Designing a nanobody against a peptidase A2 domain-containing protein

The target was a peptidase A2 domain-containing protein from Bacteria candidate phyla: MQYAKFPFTSIGKTYLGTISRPYALIEIGSKHISYWIPAEAIVDTGADYTLFPRNYADLLNVNLNIECKPDTTLGVGGSETIYLCKNLVKIKIGQWQKIVPVGFLERNDVPLLLGRLGCLEVFRLLFNNQITYFDGEK

The starting nanobody, numbered sequentially and not by an antibody scheme, was: EVQLVESGGGLVQAGGSLRLFCAASGFTVSSYFIAWLRQAPGKRREWVALIVTDGSTFYADSVKDRFTISRDNAKNTVSLQMNSLKPEDTAIYFCARQSLGVYNLWGQGTQVTVSS

Folding the sequences together gives this model.
């Protein structure tokens, strides 16, 4: 079953050619809100966790100090504090919808990343001709 | 210079309508996700509406069927038509640009006050 597909997004031209990135349009929810927030995310198989800029905690009505556990990450802009949340944040990618373990960063100037845990690794994920396919079993 | 400028806020009676405008300079609005957010006194900033690059639109449940986000590529603007306004819609409304999940550009905000 194909849950979704998204073309890559052109970033610009370099000496080595046109650069394009695998973006996805996702919808984000939490147990504390009754609606979905659409957002552009980088499909990042190098990321362990799906990672959100800080301000998404406010948009999702998540209290980082009570509902999350602080930890340290080295894979996003160097070493910094991350707030790890499980059983709280919902992600929709086309027809696929699950509660996903996520991290909230302290800063707002880093991109939203879809990572592997409970997210990218559950798909048959394919990059083909600058399209990202989010496929299920079969 | 890259900026967003909101306009169209004001005082309106409940049940009334108001149209907000967001004018962009230094970039093309159709190349980014453009959102309206709002913040009422003593409350968190909340997401209201979004228009994505392909023209698809999304709304918070609290404003769905009452508010309409639209984009005018020729004028390089995004607008928010607000109908059937309620006192709980009273807030400062912000236009913001989202790129890669990051709200990296904000307008100054425009006040909307809905009286009963």
């Amino acid at each position: 079953m194909q849950y979704a597909k998204f073309p890559f997004t052109s970033i610009g031209k370099t000496y080595l050619g046109t650069i394009s990135r695998p973006y996805a349009l996702i919808e984000i929810g939490s147990k504390h809100i009754s609606y979905w927030i659409p957002a552009e995310a980088i499909v990042d198989t190098g990321a362990d966790y799906t990672l959100f800029p800080r301000n998404y905690a406010d948009l999702l009505n998540v209290n980082l100090n009570i509902e999350c556990k602080p930890d340290t990450t080295l894979g996003v802009g160097g070493s910094e504090t991350i707030y790890l949340c499980k059983n709280l944040v919902k992600i929709k990618i086309g027809q696929w919808q699950k509660i996903v373990p996520v991290g909230f960063l302290e800063r707002n100037d880093v991109p939203l990343l879809l990572g592997r845990l409970g997210c990218l690794e559950v798909f048959r994920l394919l990059f083909n001709n600058q399209i990202t396919y989010f496929d299920g079993e079969k | 210079e890259v900026q967003l400028v909101e306009s169209g806020g004001g005082l309106v009676q409940a049940g009334g309508s108001l149209r907000l405008f967001c004018a962009a300079s230094g970039f093309t609005v159709s190349s980014y996700f453009i959102a309206w957010l709002r913040q009422a006194p003593g409350k968190r900033r909340e997401w209201v509406a979004l228009i994505v690059t392909d023209g698809s639109t999304f709304y918070a449940d609290s404003v769905k069927d009452r508010f309409t986000i639209s984009r005018d590529n020729a004028k390089n603007t995004v607008s928010l038509q607000m109908n059937s306004l309620k006192p709980e819609d009273t807030a400062i409304y912000f236009c913001a640009r989202q790129s890669l999940g990051v709200y990296n550009l904000w307008g100054q905000g425009t006040q909307v006050t809905v009286s009963s």

All structures and effects on binding came from computation, and none was measured experimentally.

The first trial made Leu50Arg+Phe58Met in the binder's CDR2, where both original residues lay against target Pro38. Assuming the binder acquired this pair, the complex was predicted to be less stable. The variant could not be placed reliably on the target. A charged arginine may have suited the nonpolar proline ring poorly, although the two effects could not be separated. The starting design remained the template, the best design so far and the basis for the next trial.

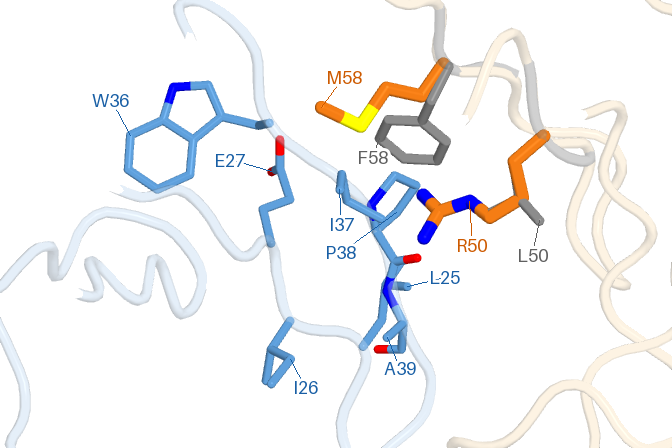
Leu50Arg+Phe58Met is overlaid on the earlier pose near target Glu27, Trp36 and Pro38, with old side chains gray, new ones orange and target residues blue. Each close-up shows one of several predicted models, with close polar atoms joined by dashes; some don't hold up in repeat predictions, and the text doesn't count them.

Val102Met altered a CDR3 residue that only grazed target Pro53, Asn108, Asp109, Val110 and Pro111. Were the binder to take on this substitution, the expected result would be improved binding. Methionine settled against Asp109, Val110 and Pro111, suggesting that its longer, flexible side chain reached a surface that valine could not cover. Met102 entered the template.

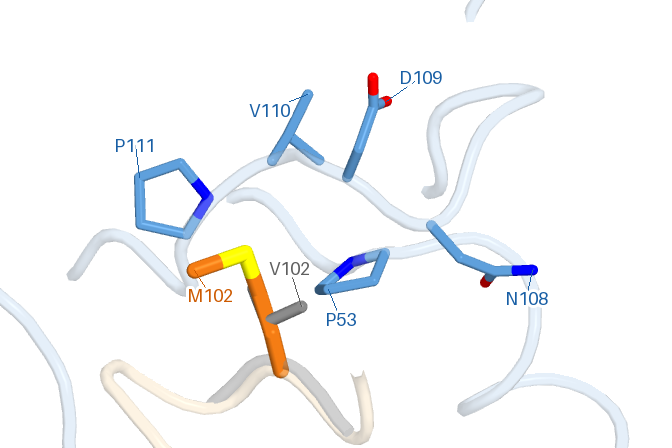
Val102Met is shown with target Pro53 and Asn108 through Pro111.

Ile34Met changed a CDR1 residue with no persistent target contact. With this substitution made, predicted binding was comparable to the template's. Methionine did not engage the target either, so the exchange of hydrophobic residues probably left the interface undisturbed. Ile34 was kept.

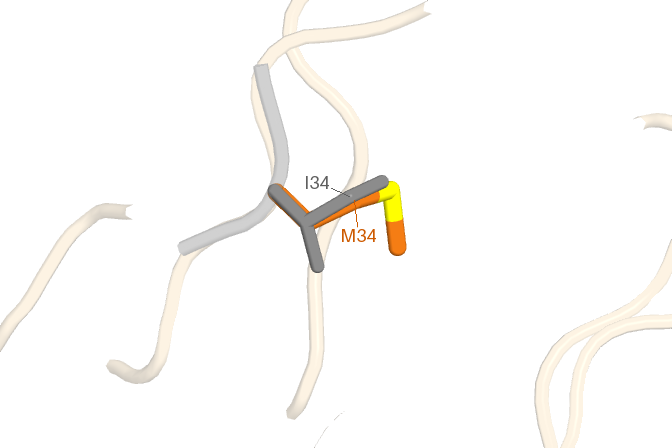
Ile34Met is shown with no target residue close enough to be drawn.

Val52Arg+Ser99Asn replaced a CDR2 valine that brushed target Pro38 and a CDR3 serine that brushed target Glu40. This variant was flagged as probably binding far more tightly than the template. Arg52 only skimmed target Leu25 and Pro38, and Asn99 had no lasting contact. Elsewhere, binder Arg44 gained packing against target Asn61, and binder Phe58 against target Glu27. These modest changes did not explain so large a gain, and neither substitution could be credited alone. Both were carried forward.

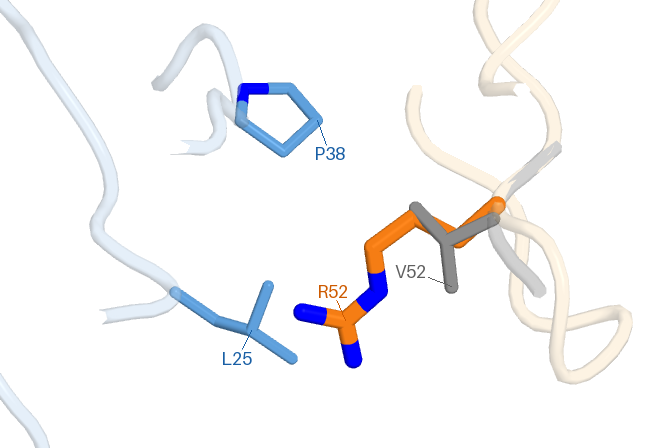
Val52Arg is shown beside target Leu25 and Pro38.

Met102Val restored valine where methionine lay against target Asp109, Val110 and Pro111. Assuming this reversion, the modelled complex was far less stable. Valine held only Pro111, while packing was lost between binder Arg44 and target Asn61 and between binder Trp47 and target Pro38. The reach of methionine apparently still mattered in the new background, and Met102 stayed.

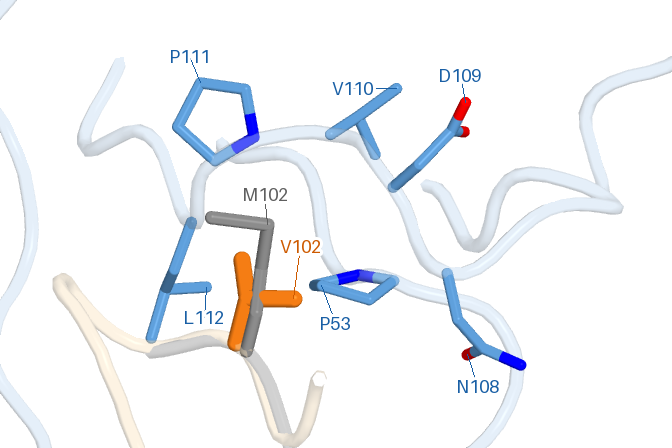
Met102Val is shown with target Pro53 and Asn108 through Leu112.

Leu50Asn+Tyr59Leu changed two CDR2 residues, the leucine resting on target Pro38 and a tyrosine lightly touching target Tyr35. Were the binder to adopt both, the predicted result would be a large loss of binding. Asn50 still met Pro38, whereas Leu59 had no regular partner. A polar amide may have been a poor cover for proline, or removing the aromatic ring may have been costly. The template was unchanged.

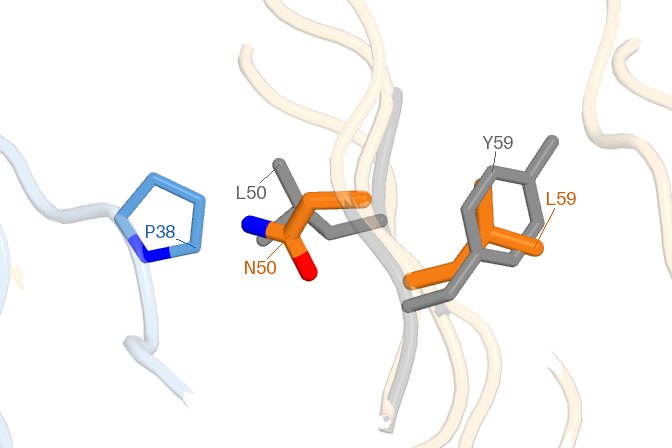
Leu50Asn+Tyr59Leu is shown with target Pro38.

Ser56Gly+Met102Val replaced a CDR2 serine that had no stable target contact, together with the methionine on target Asp109, Val110 and Pro111. If both changes were made, binding was expected to be far poorer. Gly56 remained clear of the target, and Val102 lay against target Pro53 and Asn108. Binder Glu46 gained contact with target Tyr35, and the backbone of binder Tyr103 hydrogen-bonded to target Asn55, but binder Asp61 lost its hydrogen bond and packing with target Ser34. Because Met102Val alone had caused a large predicted loss, there was no need to blame the glycine. Neither substitution was kept.

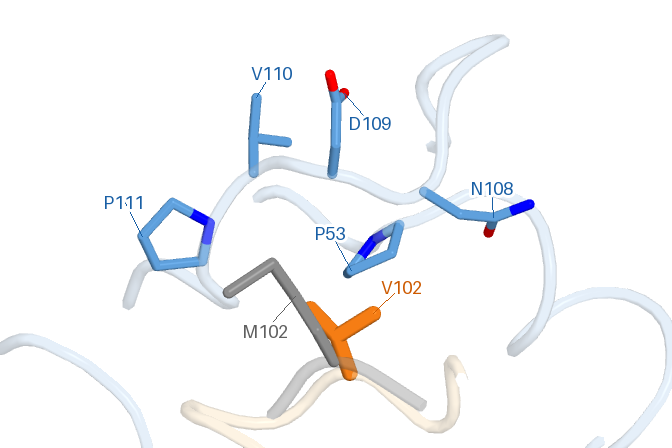
Met102Val is shown among target Pro53, Asn108, Asp109, Val110 and Pro111.

Phe33Gln+Gly101Tyr involved two binder loops. Phe33 in CDR1 covered target Pro38, Ala39 and Glu40, while the backbone of Gly101 in CDR3 hydrogen-bonded to the backbone of target Glu40 and to target Tyr56. Assuming both substitutions, the complex was computed to be much less stable, and no dependable binding arrangement emerged. Tyrosine may have been too bulky where the backbones approached closely, and glutamine removed an aromatic surface. Either could have been responsible, and the pair was discarded.

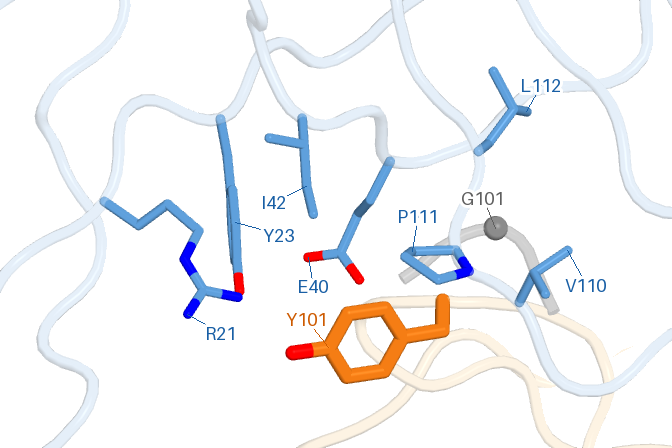
Gly101Tyr is overlaid on the earlier pose near target Tyr23, Glu40, Ile42 and Pro111.

Phe33Leu exchanged the ring over target Pro38, Ala39 and Glu40 for a smaller hydrophobic group. Were the binder to carry leucine here, a loss of binding would be expected. Leu33 retained Ala39 and Glu40 but not Pro38, and binder Arg44 lost its packing against target Asn61. Hydrophobicity alone seemed insufficient without the breadth of the ring, so Phe33 was retained.

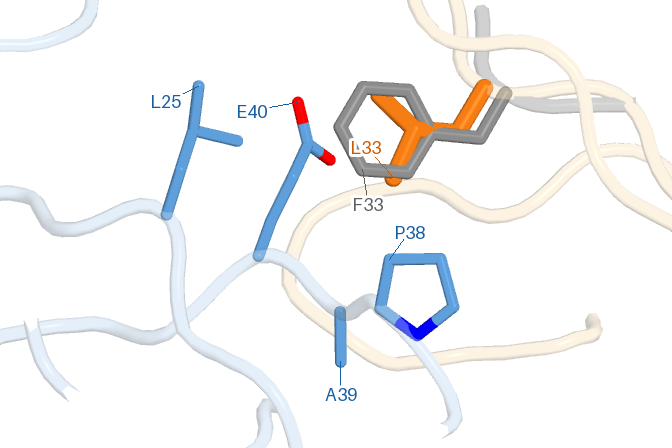
Phe33Leu is shown with target Leu25, Pro38, Ala39 and Glu40.

Phe58Leu made the same exchange in CDR2, where the ring spanned target Glu27 and Pro38. With leucine in place, binding was predicted to be much poorer. Leu58 reached only Pro38, and binder Asp61 no longer hydrogen-bonded to or lay against target Ser34. The larger ring probably bridged its two partners and may have steadied the neighboring contacts. The template kept Phe58.

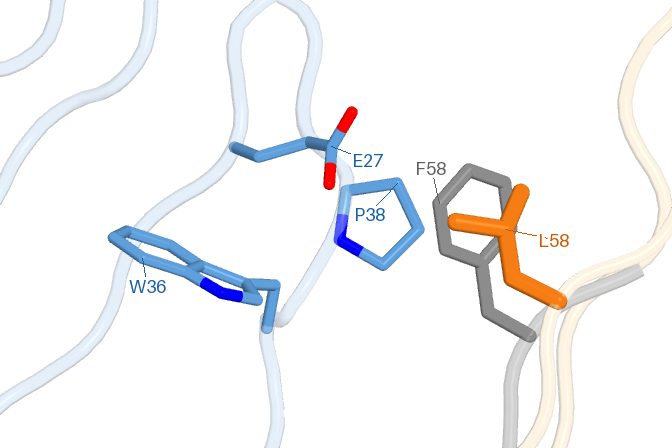
Phe58Leu is shown with target Glu27, Trp36 and Pro38.

Asn104Asp introduced a negative charge at a CDR3 position with no sustained target contact. The prediction marked this variant as probably tighter than the template. Asp104 also stayed off the target. Binder Arg44, however, traded its contacts with target Asn61 for a hydrogen bond to the backbone of target Val62, and binder Trp47 gained packing against target Leu59. An indirect effect on loop shape or binder orientation was plausible, though the contacts did not establish a cause. Asp104 joined the template.

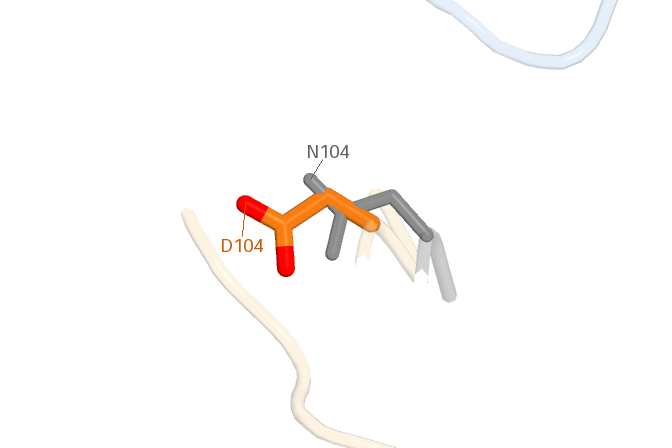
Asn104Asp is shown with no target residue near enough to appear.

Tyr103Asp replaced a CDR3 ring that leaned on target Tyr56. Assuming the binder acquired this aspartate, the predicted complex was far less stable. The variant's position on the target was uncertain, so no new contacts could be assigned. A short, charged side chain probably could not replace aromatic packing against the target helix. Tyr103 remained.

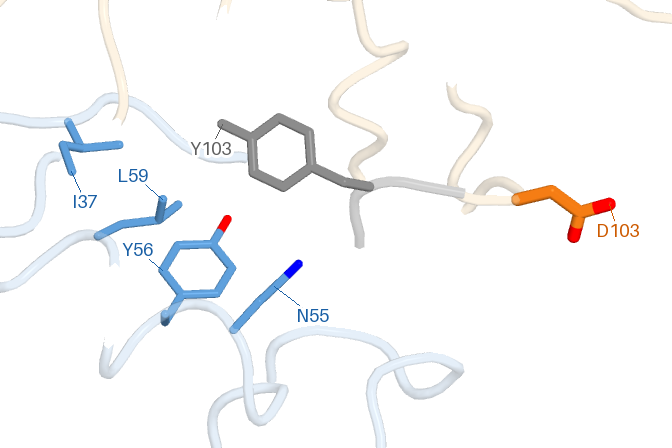
Tyr103Asp is overlaid on the earlier pose near target Ile37, Asn55, Tyr56 and Leu59.

Tyr59Ile altered the CDR2 tyrosine that grazed target Tyr35. Were the binder to take on isoleucine, the computed result would be weaker binding. Ile59 made no persistent contact, and packing disappeared between binder Trp47 and target Leu59 and between binder Leu100 and target Ile42. The tyrosine may therefore have supported the binding surface more than its slight contact suggested, consistent with the earlier pair containing Tyr59Leu. It was left in place.

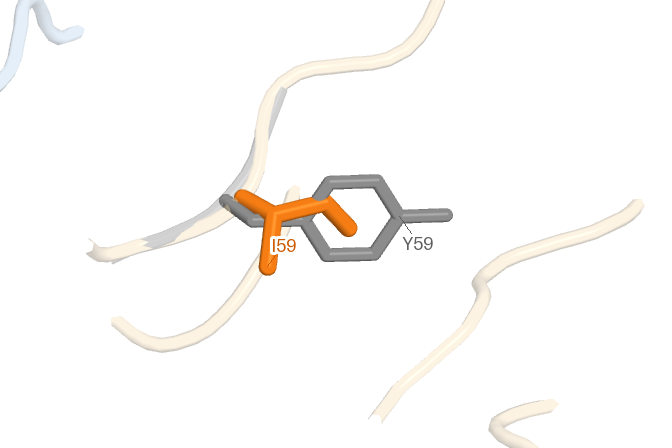
Tyr59Ile is shown with no target residue within drawing range.

Leu100Ile changed a CDR3 residue whose side chain lay against target Tyr23 and Ile42, and whose backbone hydrogen-bonded to target Glu40 and the backbone of target Leu112. If this substitution was made, binding was expected to be poorer. Ile100 kept Tyr23, Ile42 and the Leu112 bond and added target Ala41 and Pro111, but lost the Glu40 bond. Binder Arg44 regained packing against target Asn61, while binder Trp47 lost target Leu59. Branching nearer the backbone may have disturbed hydrogen bonding at a cost that extra packing could not repay. Leu100 was retained.

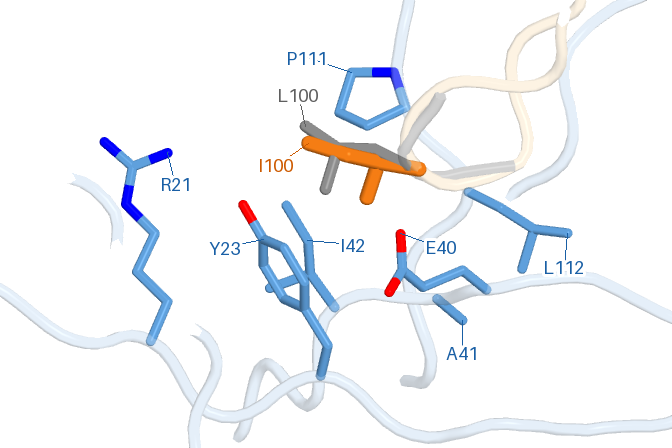
Leu100Ile is shown with target Tyr23, Glu40, Ala41, Ile42, Pro111 and Leu112.

Leu50Arg, now made alone, replaced the leucine resting on target Pro38. It was flagged in the prediction as probably much looser than the template, and the variant had no well-defined placement. A long, charged side chain apparently did not suit this nonpolar contact, in keeping with both earlier trials that made position 50 polar. Leu50 stayed.

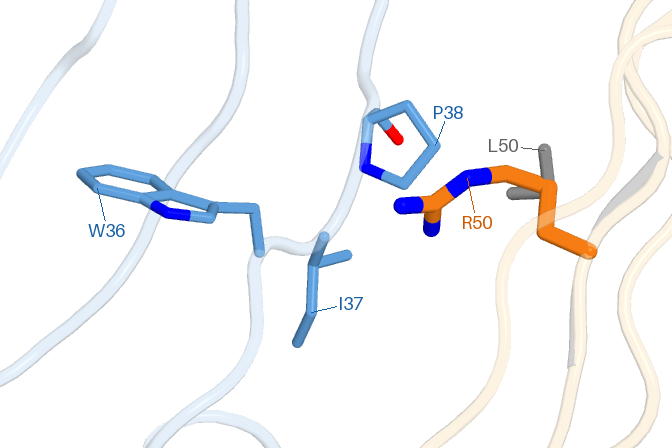
Leu50Arg is overlaid on the earlier pose beside target Trp36, Ile37 and Pro38.

Tyr103Arg put a positive charge in place of the ring against target Tyr56. Assuming this substitution, the complex was expected to be far less stable. No trustworthy bound arrangement was obtained. Since aspartate had also fared badly, the likely problem was the exchange of an aromatic ring for a charge of either sign. The substitution was not adopted.

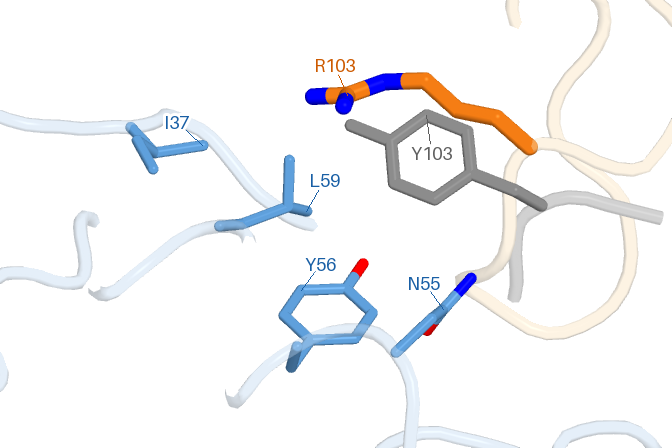
Tyr103Arg is shown with target Ile37, Asn55, Tyr56 and Leu59.

The best design overall carried Val52Arg+Ser99Asn+Val102Met+Asn104Asp, had a confidently modelled interface, and was predicted to bind far better than the starting nanobody. Its sequence was: EVQLVESGGGLVQAGGSLRLFCAASGFTVSSYFIAWLRQAPGKRREWVALIRTDGSTFYADSVKDRFTISRDNAKNTVSLQMNSLKPEDTAIYFCARQNLGMYDLWGQGTQVTVSS

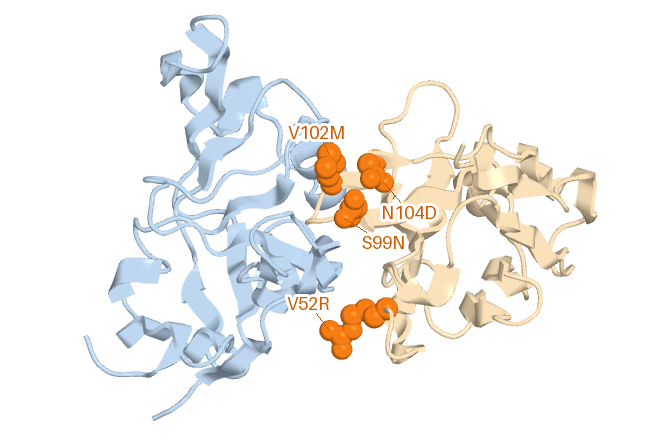
The whole final complex is shown with the target pale blue, the binder pale orange and side chains that differ from the start as orange spheres.

The predictions favored a binder that covered the target strand around Pro38 with aromatic and nonpolar side chains: phenylalanine at binder positions 33 and 58, leucine at 50, and the untested Trp47. In CDR3, they favored Leu100 and Gly101, whose backbones bonded to target Glu40, Tyr56 and Leu112, a long, flexible Met102 against target Asp109 and Val110, and an aromatic Tyr103 against target Tyr56. The final model also included framework contacts that were never varied, notably a salt bridge from binder Arg44 to target Asp58 and a hydrogen bond from binder Asp61 to target Ser34.

Binder Tyr59, Asp104 and the pair of Arg52 and Asn99 were favored despite little direct contact. The predictions argued against arginine at binder position 50, either charge at 103, shrinking the rings at 33 or 58 to leucine, and placing the beta-branched isoleucine at 100 or valine at 102. Asparagine at 50 and bulk at 101 were also suspect, although each was tested only alongside another substitution.